Reading a minibinder's interface with aminoglycoside 2'-N-acetyltransferase

The surface this binder covers consists of an exposed strand, the loop that follows it and one face of a neighbouring helix. It belongs to aminoglycoside 2'-N-acetyltransferase from Mycolicibacterium, and the binder is a 78-residue miniprotein. All structures and binding effects described here come from computation, not from experiment.

Target sequence: MWESGAARHSRLGGGDVHSHNMMDVTIAQPGELNRDVLDCAETLVRSAFGHSFRTHDWLHGVDGVHVLVTENGQLLAHASVVARSLCHDGEVFTAGYVGGVAVRNDQQGRGLGRVVMDHAEAIIQAQHQLGALNAVDTAAPFYAARGWLPWRGHTQADTPDGVVDTYDPDDQIFVLPAGVSVDRLSDSTPLICDWRVGDLW

Starting binder sequence: MRRWLSLTAEQYRRIMRALGIASLDDDDEDALYEIEHAEEAYEEAASILAASDDDEAAREVAKILLNGPGSYRIRRVA

Backbone model:
């Protein structure tokens, strides 16, 4: 899922309440969303990712910071930023791992993907040394256009049984330097994520 | 306790720029915005904006919004 910036709604005009009222954007710290809001966010994300979306995929983001776009009491878009540790070249970086990026299917083309990512990136810049995410193929150009860097090196995970390679041809890992210089990230040395249940990236 | 801090379009744009956030398609210089935050963050931000409306003030408010306690919410009200 990703922004389609050219589409316009069929009803536009000066004086239109929709055209003069901006959406509410909420940035919720970990644990501050009530169950009803979390259920709405999960429904939105599951609808955007389809039947392959698993419960632990949602649970990866639940304890993160949530970015929510609402309009007239309706949740239109979501992203989460989860704190992770990434190791590279012997150093451990604090990372904001972006997930659950979703725009409601009937709201595409309004720039809502841009809105949630603008806020997610501000969170990363303020709280972390770098951002990271695993993009579906169709979203990769969206993140590249925002200045996220495709990680072309090896990826690994630090599991309870040791460090393992995490190559998956469907993965498109992107990084965003925030508190570190891009010169400290060399794709000749693996990027190693911390362990979690389910998909490691 | 949560409080709403009223912003002019200019204050809003400076703060959003300091956060690295593009404004939505909105060129209305008469627009009014609000940011909701915890009372401590509200009071600190309000004091800064009362004293100055330059880029430095906007950067300080942006830091408060992101590093202050609790969640925040942003909306256009006019």
């Amino acid at each position: 899922m990703w922004e389609s910036g050219a589409a316009r709604h069929s009803r536009l005009g000066g004086g239109d309440v929709h055209s003069h009222n901006m959406m509410d954007v909420t940035i919720a710290q970990p644990g501050e969303l009530n169950r009803d809001v979390l259920d709405c966010a999960e429904t939105l994300v599951r609808s955007a990712f389809g039947h392959s979306f698993r419960t632990h995929d949602w649970l990866h983001g639940v304890d993160g910071v949530h970015v929510l776009v609402t309009e007239n009491g309706q949740l239109l878009a979501h992203a989460s930023v989860v704190a992770r540790s990434l190791c590279h070249d012997g150093e451990v970086f604090t990372a904001g791992y972006v997930g659950g990026v979703a725009v409601r299917n009937d709201q595409q083309g309004r720039g809502l993907g841009r809105v949630v990512m603008d806020h997610a990136e501000a969170i990363i810049q303020a709280q972390h040394q770098l951002g990271a995410l695993n993009a579906v193929d169709t979203a990769a150009p969206f993140y590249a256009a925002r200045g996220w860097l495709p990680w072309r090196g090896h990826t690994q995970a630090d599991t309870p049984d040791g460090v393992v390679d995490t190559y998956d041809p469907d993965d498109q890992i992107f990084v965003l330097p925030a508190g570190v210089s891009v010169d400290r990230l060399s794709d000749s040395t693996p990027l190693i994520c911390d362990w979690r249940v389910g998909d490691l990236w | 306790m949560r409080r709403w801090l009223s912003l002019t379009a200019e204050q809003y744009r400076r703060i959003m720029r300091a956060l690295g956030i593009a404004s939505l398609d909105d060129d209305d210089e008469d627009a009014l915005y609000e940011i909701e935050h915890a009372e401590e963050a509200y009071e600190e931000a309000a004091s800064i904006l009362a004293a100055s409306d330059d880029d430095e003030a906007a950067r300080e408010v942006a830091k408060i919004l992101l590093n202050g306690p609790g969640s925040y919410r942003i909306r256009r009200v006019a």

At the start, the binder's third strand pairs with the target strand, Tyr72 making backbone hydrogen bonds with target Ile27 and Ile74 with target Val25. Binder Arg73 forms a salt bridge with target Asp24, while binder Ile21, Leu24 and Leu66 rest on the target helix. Mutations are always in the binder, and each mutant is compared with the working design, the best one up to that point.

Mutant 1. Following Leu32Glu + Leu66Arg + Asn67His, the complex is predicted to be less stable. Binder Leu66 had lain against target Ala122 and Ala126, Asn67 only grazed Ala126, and Leu32 had no consistent contact. The mutant cannot be placed reliably on the target. Two alanines offer nothing to offset an arginine's charge, which may contribute, but the three mutations cannot be separated. The starting sequence remains the working design.

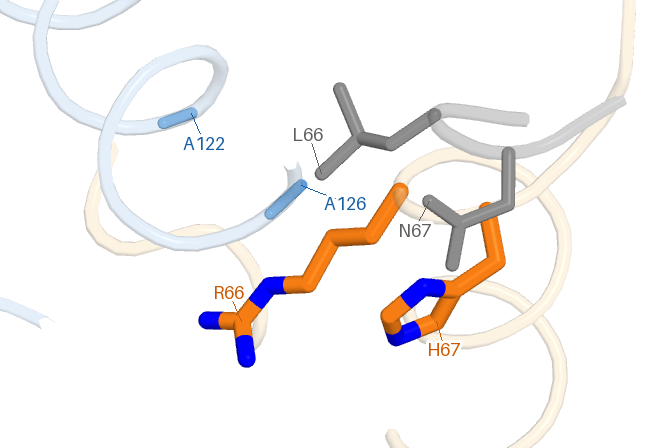
Leu66Arg and Asn67His near target Ala122 and Ala126, with old side chains in gray, new ones in orange and target residues in blue. Each close-up shows one of several predicted models, with close polar atoms joined by dashes; the description keeps to bonds found in a majority of the models.

Mutant 2. Modelling of Tyr33Met points to impaired binding. Tyr33, in the binder's second strand, has no lasting contact with the target, yet with methionine there the binding position becomes uncertain. The contacts do not explain this, although the ring might support the binder's own fold. Tyr33 stays.

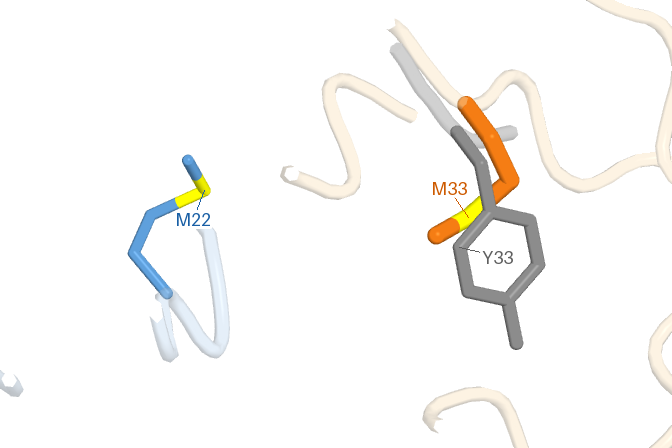
Tyr33Met, shown with target Met22.

Mutant 3. The Leu66Ala + Tyr72Gly + Ile74Ala variant is expected to be less able to bind. All three side chains shrink, including the leucine on the target helix and the tyrosine lying against target Ile27, and no dependable arrangement of the complex emerges. Backbone pairing is still chemically possible, but glycine and alanine favor strands less than tyrosine and isoleucine do. Lost packing and a floppier strand are both plausible causes, and the mutant is dropped.

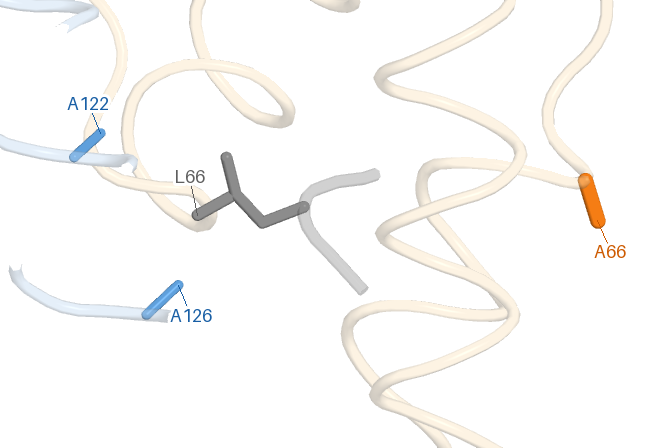
Leu66Ala near target Ala122 and Ala126, with the mutant laid onto the earlier design's pose.

Mutant 4. With Ile21Arg + Ser71Glu, the computed complex is less stable. Binder Ile21 had nestled against Asp118, His119 and Ala122 of the target helix. Binder Ser71 had touched target Ala28 and hydrogen-bonded to both Glu32 and the backbone of Gln29. Both become long, charged residues, and the binder finds no convincing placement. Either could be responsible, and neither is kept.

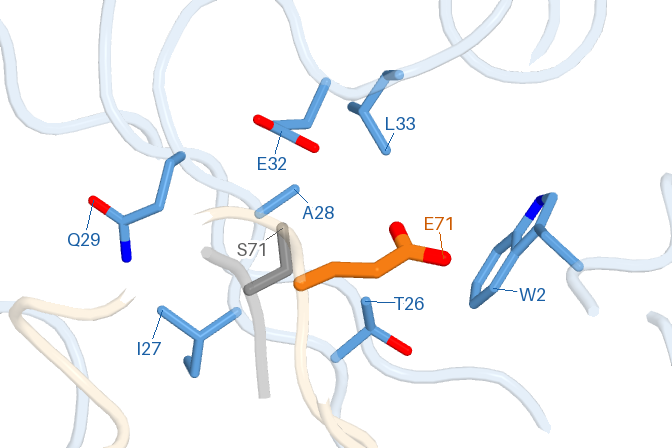
Ser71Glu among target residues including Ala28, Gln29 and Glu32.

Mutant 5. The prediction for Ser71Asp is impaired binding. Again the binder's position is unresolved, this time from one mutation. Serine's hydroxyl can donate a hydrogen bond, whereas aspartate normally only accepts them and would bring a negative charge up to target Glu32. The same reasoning could apply to the glutamate in mutant 4. Ser71 is retained.

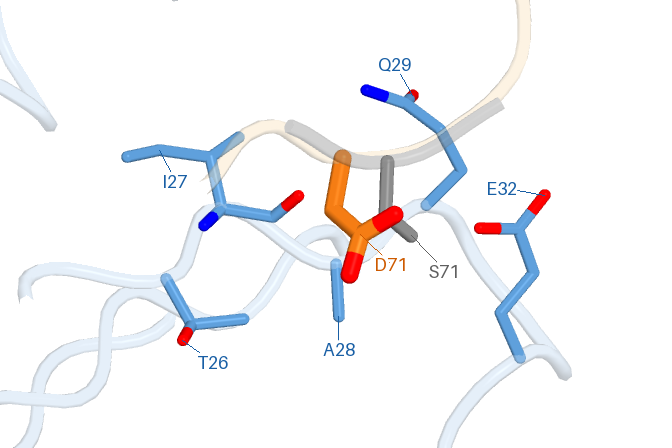
Ser71Asp beside target Thr26 to Gln29 and Glu32, with the mutant laid onto the earlier design's pose.

Mutant 6. The Leu19Tyr variant is predicted to be far better able to bind. Leu19, in the binder's first helix, scarcely reached target Ala122, whereas tyrosine packs against it. An alanine leaves room on a helix surface, and a broad ring probably covers that space better. The binder also shifts: its Gly70 backbone now hydrogen-bonds to target Gln29, and its Arg75 forms a salt bridge with target Asp24. Meanwhile, binder Leu66 leaves the two target alanines and Ser71 comes off target Ala28. The gain belongs to this one mutation, though it may act partly through the shift. This becomes the working design.

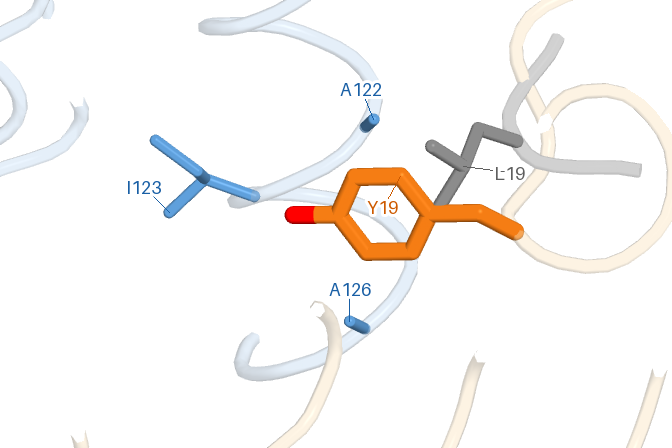
Leu19Tyr beside target Ala122, Ile123 and Ala126.

Mutant 7. Following Ala18Ser + Ser23Asp + Pro69Lys, the modelled complex is more stable. Binder position 18 has no consistent contact before or after. Ser23 had brushed target Arg114 and Asp118, whereas Asp23 lies against Val115 and hydrogen-bonds to His119. Pro69 had hardly touched target Gln29, whereas Lys69 rests on Gln127.

The binder moves again, gaining backbone hydrogen bonds from its Ala22, Asn67 and Gly68 to target Asp118, Gln127 and Gln29 respectively, and losing the one from Gly70. Removing proline may free the loop to fit more closely, but no single mutation can be credited. All three are carried forward.

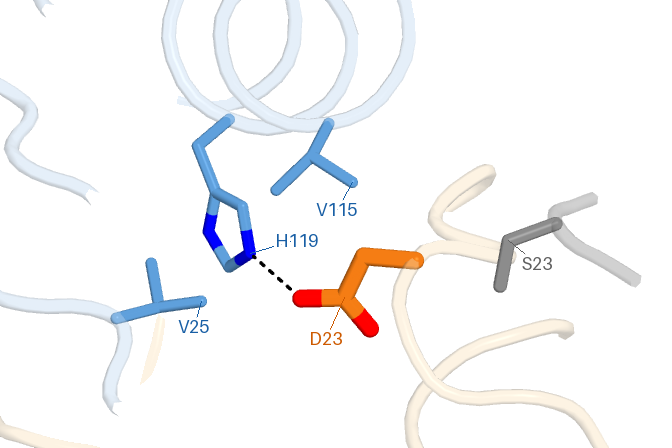
Ser23Asp near target Val25, Val115 and His119, with the old binder laid onto the new pose.

Mutant 8. Modelling of Ser71Ile + Ile74Lys indicates severely impaired binding, with no trustworthy placement on the target. Isoleucine lacks the hydroxyl that binder Ser71 offers to the target's Gln29 and Glu32 loop. Lysine puts a flexible, charged side chain where binder Ile74 had paired with target Val25. Either could unsettle the strand pairing, and the working design is unchanged.

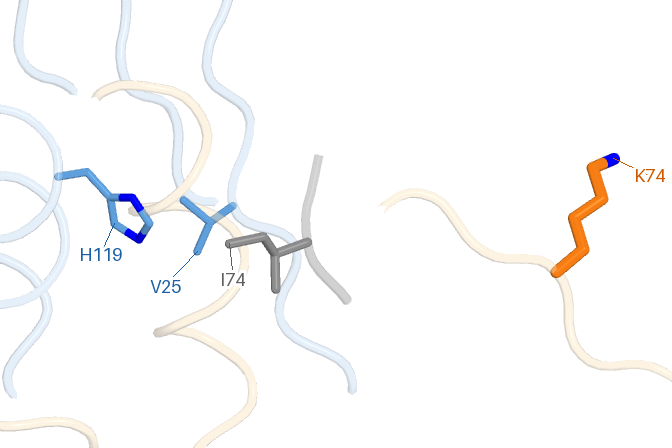
Ile74Lys near target Val25 and His119, with the mutant laid onto the earlier design's pose.

Mutant 9. The His37Arg variant is expected to be less able to bind. Neither residue at this position in the binder's second strand holds a contact with the target. Elsewhere, binder Tyr19 and Ile21 lose target Ala122, and Asn67 loses its bond to target Gln127. Binder Ala22, Lys69 and Gly70 gain contacts with target Val115, Ala126 and Gln29 respectively. The effect appears indirect, perhaps through looser packing on Ala122. His37 stays.

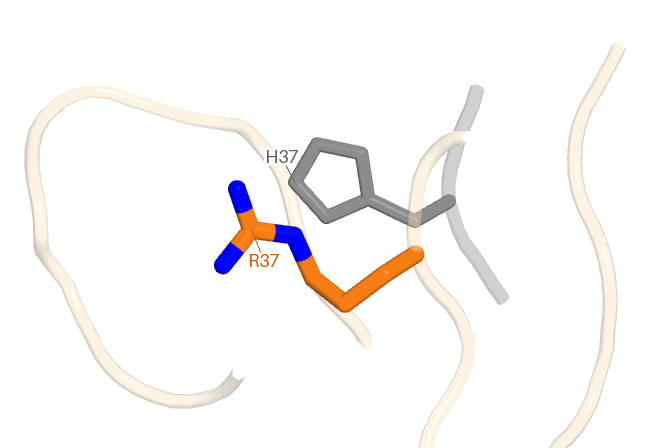
His37Arg, with no target residue close enough to be drawn.

Mutant 10. With Asn67Thr + Arg76Trp, the complex is predicted to be much less stable. Binder position 67 trades its backbone hydrogen bond to target Gln127 for packing on Ala126. Position 76 trades a hydrogen bond to target His20 for packing and backbone pairing with Met23. The binder shifts, bringing its Arg75 and Val77 onto target Met22 and its Gly70 back to Gln29, but Lys69 loses target Gln127 and Tyr72 loses His119. Extra contact along the strand apparently fails to repay what is lost on the helix. Both mutations are discarded.

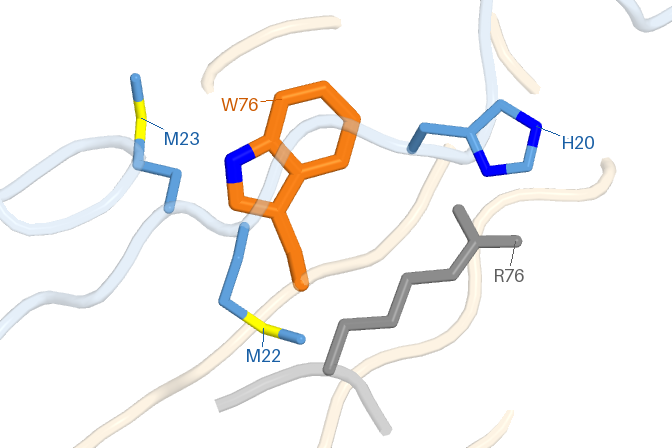
Arg76Trp beside target His20, Met22 and Met23.

Mutant 11. The prediction for Asp23Ile + Arg75Lys is improved binding. Binder Asp23 had contacted target Val115 and His119, but isoleucine has no steady partner. Arg75 by now only skims target Met23 and Asp24, as does the lysine replacing it. Binder Leu24 gains packing on target Val115, while Ile21 loses Ala122. The contacts explain little, though removing a charge beside hydrophobic Val115 may let Leu24 settle there. The pair enters the working design.

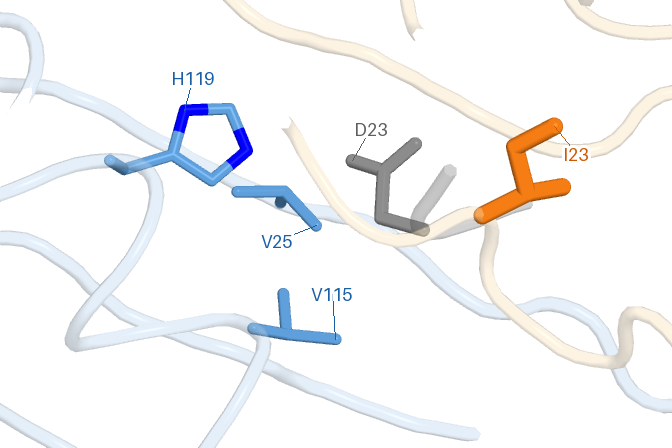
Asp23Ile near target Val25, Val115 and His119.

Mutant 12. The Leu32Glu + Lys75Arg variant is computed to be far less able to bind. Binder position 32 remains out of contact, while the restored arginine lies against target Asp24. Binder Tyr19 gains target Gln125, and Ile21 and Leu66 gain Ala122. However, binder Gly68 loses its backbone bonds to target Gln29 and Gln127, and Lys69 comes off Gln127. Release of this loop may be the cost, but it cannot be assigned to either mutation. Neither is adopted.

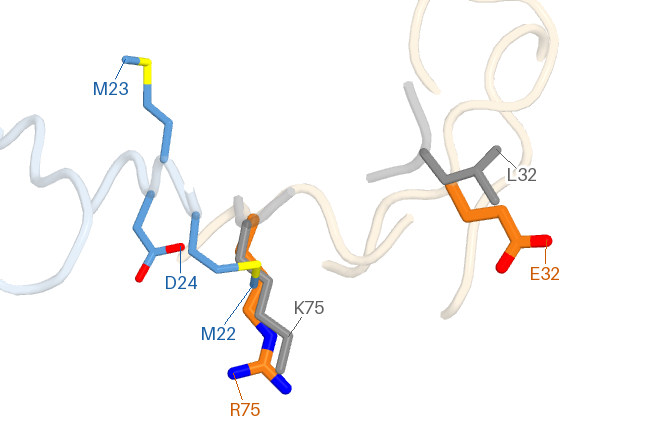
Lys75Arg and Leu32Glu, shown with target Met22, Met23 and Asp24.

Mutant 13. Following Ile23Asp, the modelled complex is much less stable. Where isoleucine had no regular contact, aspartate forms a salt bridge with target Arg114, and binder Gly70 regains its bond to target Gln29. Yet binder Ala22 loses both its packing on Arg114 and its backbone bond to target Asp118, and Leu24 loses target Met23. The exposed salt bridge seems to draw the loop away from more useful contacts. This isolates isoleucine as the preferred residue when Lys75 is present, and shows that aspartate's place in mutant 7 was no proof of its value. Ile23 stays.

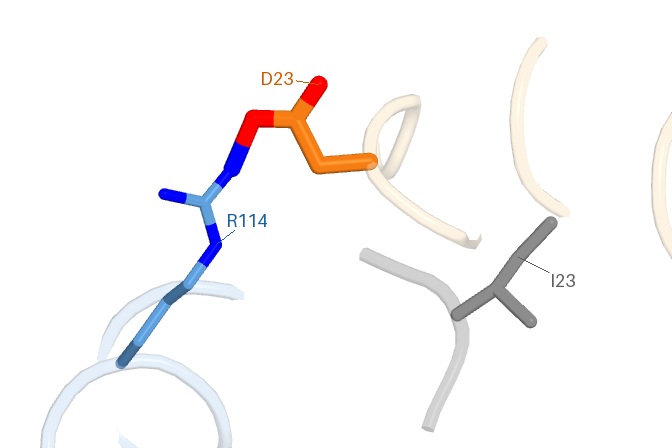
Ile23Asp beside target Arg114, with the old binder laid onto the new pose.

Mutant 14. Modelling of Leu24Met + Lys75Arg gives greatly impaired binding. Methionine keeps the leucine's contacts with target Met23 and Val115 and also reaches Leu112. Arginine again lies against target Asp24, and binder Lys69 again loses target Gln127. Arg75 is shared with mutant 12, which makes it a suspect, but it is not changed alone in either. The working design keeps Leu24 and Lys75.

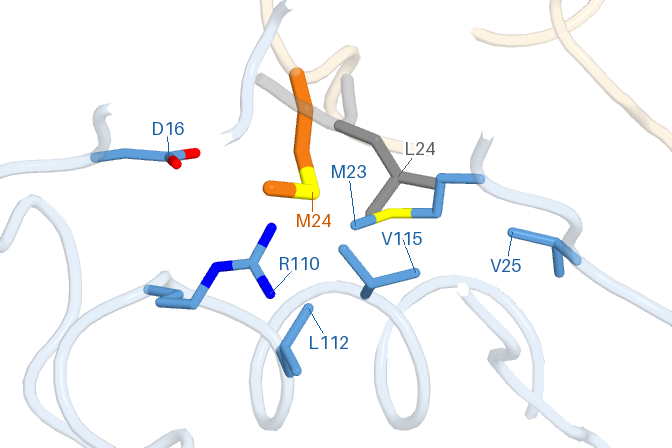
Leu24Met among target residues including Met23, Leu112 and Val115.

Mutant 15. The Glu60Ala variant is predicted to be far less able to bind. Position 60, in the binder's third helix, has no steady target contact with either residue. Even so, the rearrangement of mutant 12 recurs: binder Tyr19, Ile21 and Leu66 gain contacts on the target helix, while Gly68 and Lys69 let go of the target glutamines. Glu60 may help position that loop from within the binder, and it is retained.

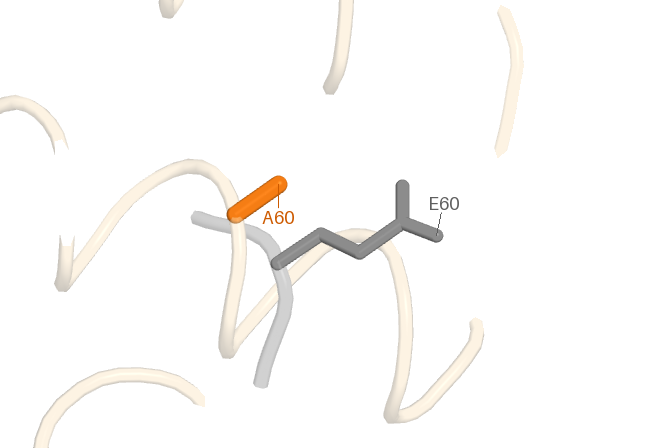
Glu60Ala, with no target residue near enough to be drawn.

The best design overall is mutant 11, which differs from the start by Ala18Ser + Leu19Tyr + Ser23Ile + Pro69Lys + Arg75Lys. It is predicted to bind far better than the starting design, and its interface is modelled with confidence.

Final binder sequence: MRRWLSLTAEQYRRIMRSYGIAILDDDDEDALYEIEHAEEAYEEAASILAASDDDEAAREVAKILLNGKGSYRIKRVA

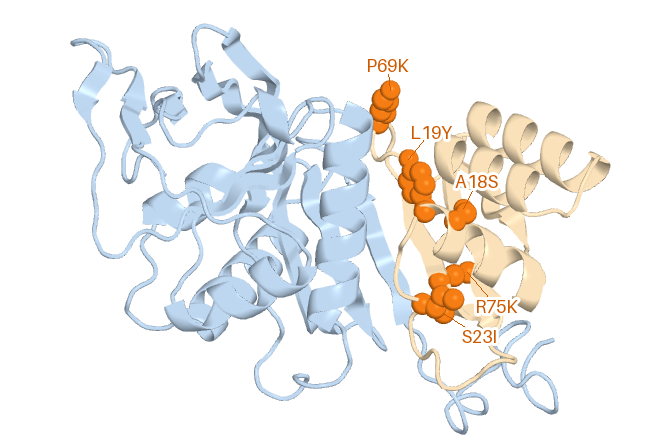
The whole final complex, with the target in pale blue, the binder in pale orange and side chains that differ from the start as orange spheres.

The predictions favor a binder that holds the target's strand and helix together. Along the strand, they favor the strand-forming residues Tyr72 and Ile74, paired with target Ile27 and Val25, with Tyr72 also reaching His119. Binder Arg73 supplies a positive charge for target Asp24, and Ser71 a small hydrogen-bond donor for the Gln29 and Glu32 loop.

On the helix, the clearest predicted gain comes from a tyrosine at binder position 19, covering target Ala122. Hydrophobic Ile21 lies on target Asp118 and His119, and Leu24 on Val115 and Met23, while Ile23 is preferred despite having no direct contact. The favored design also keeps the Ala22 backbone bonded to target Asp118, Gly68 bridging target Gln29 and Gln127, and Lys69 against Gln127.

The predictions argue against acidic residues at binder position 71, against aspartate at 23 alongside Lys75, and against combinations that strip or charge the paired strand. They also discourage treating Tyr33, His37 or Glu60 as free to change merely because they lack target contacts. Added contacts are not favored when they come at the expense of the binder's hold on target Asp118 or Gln127.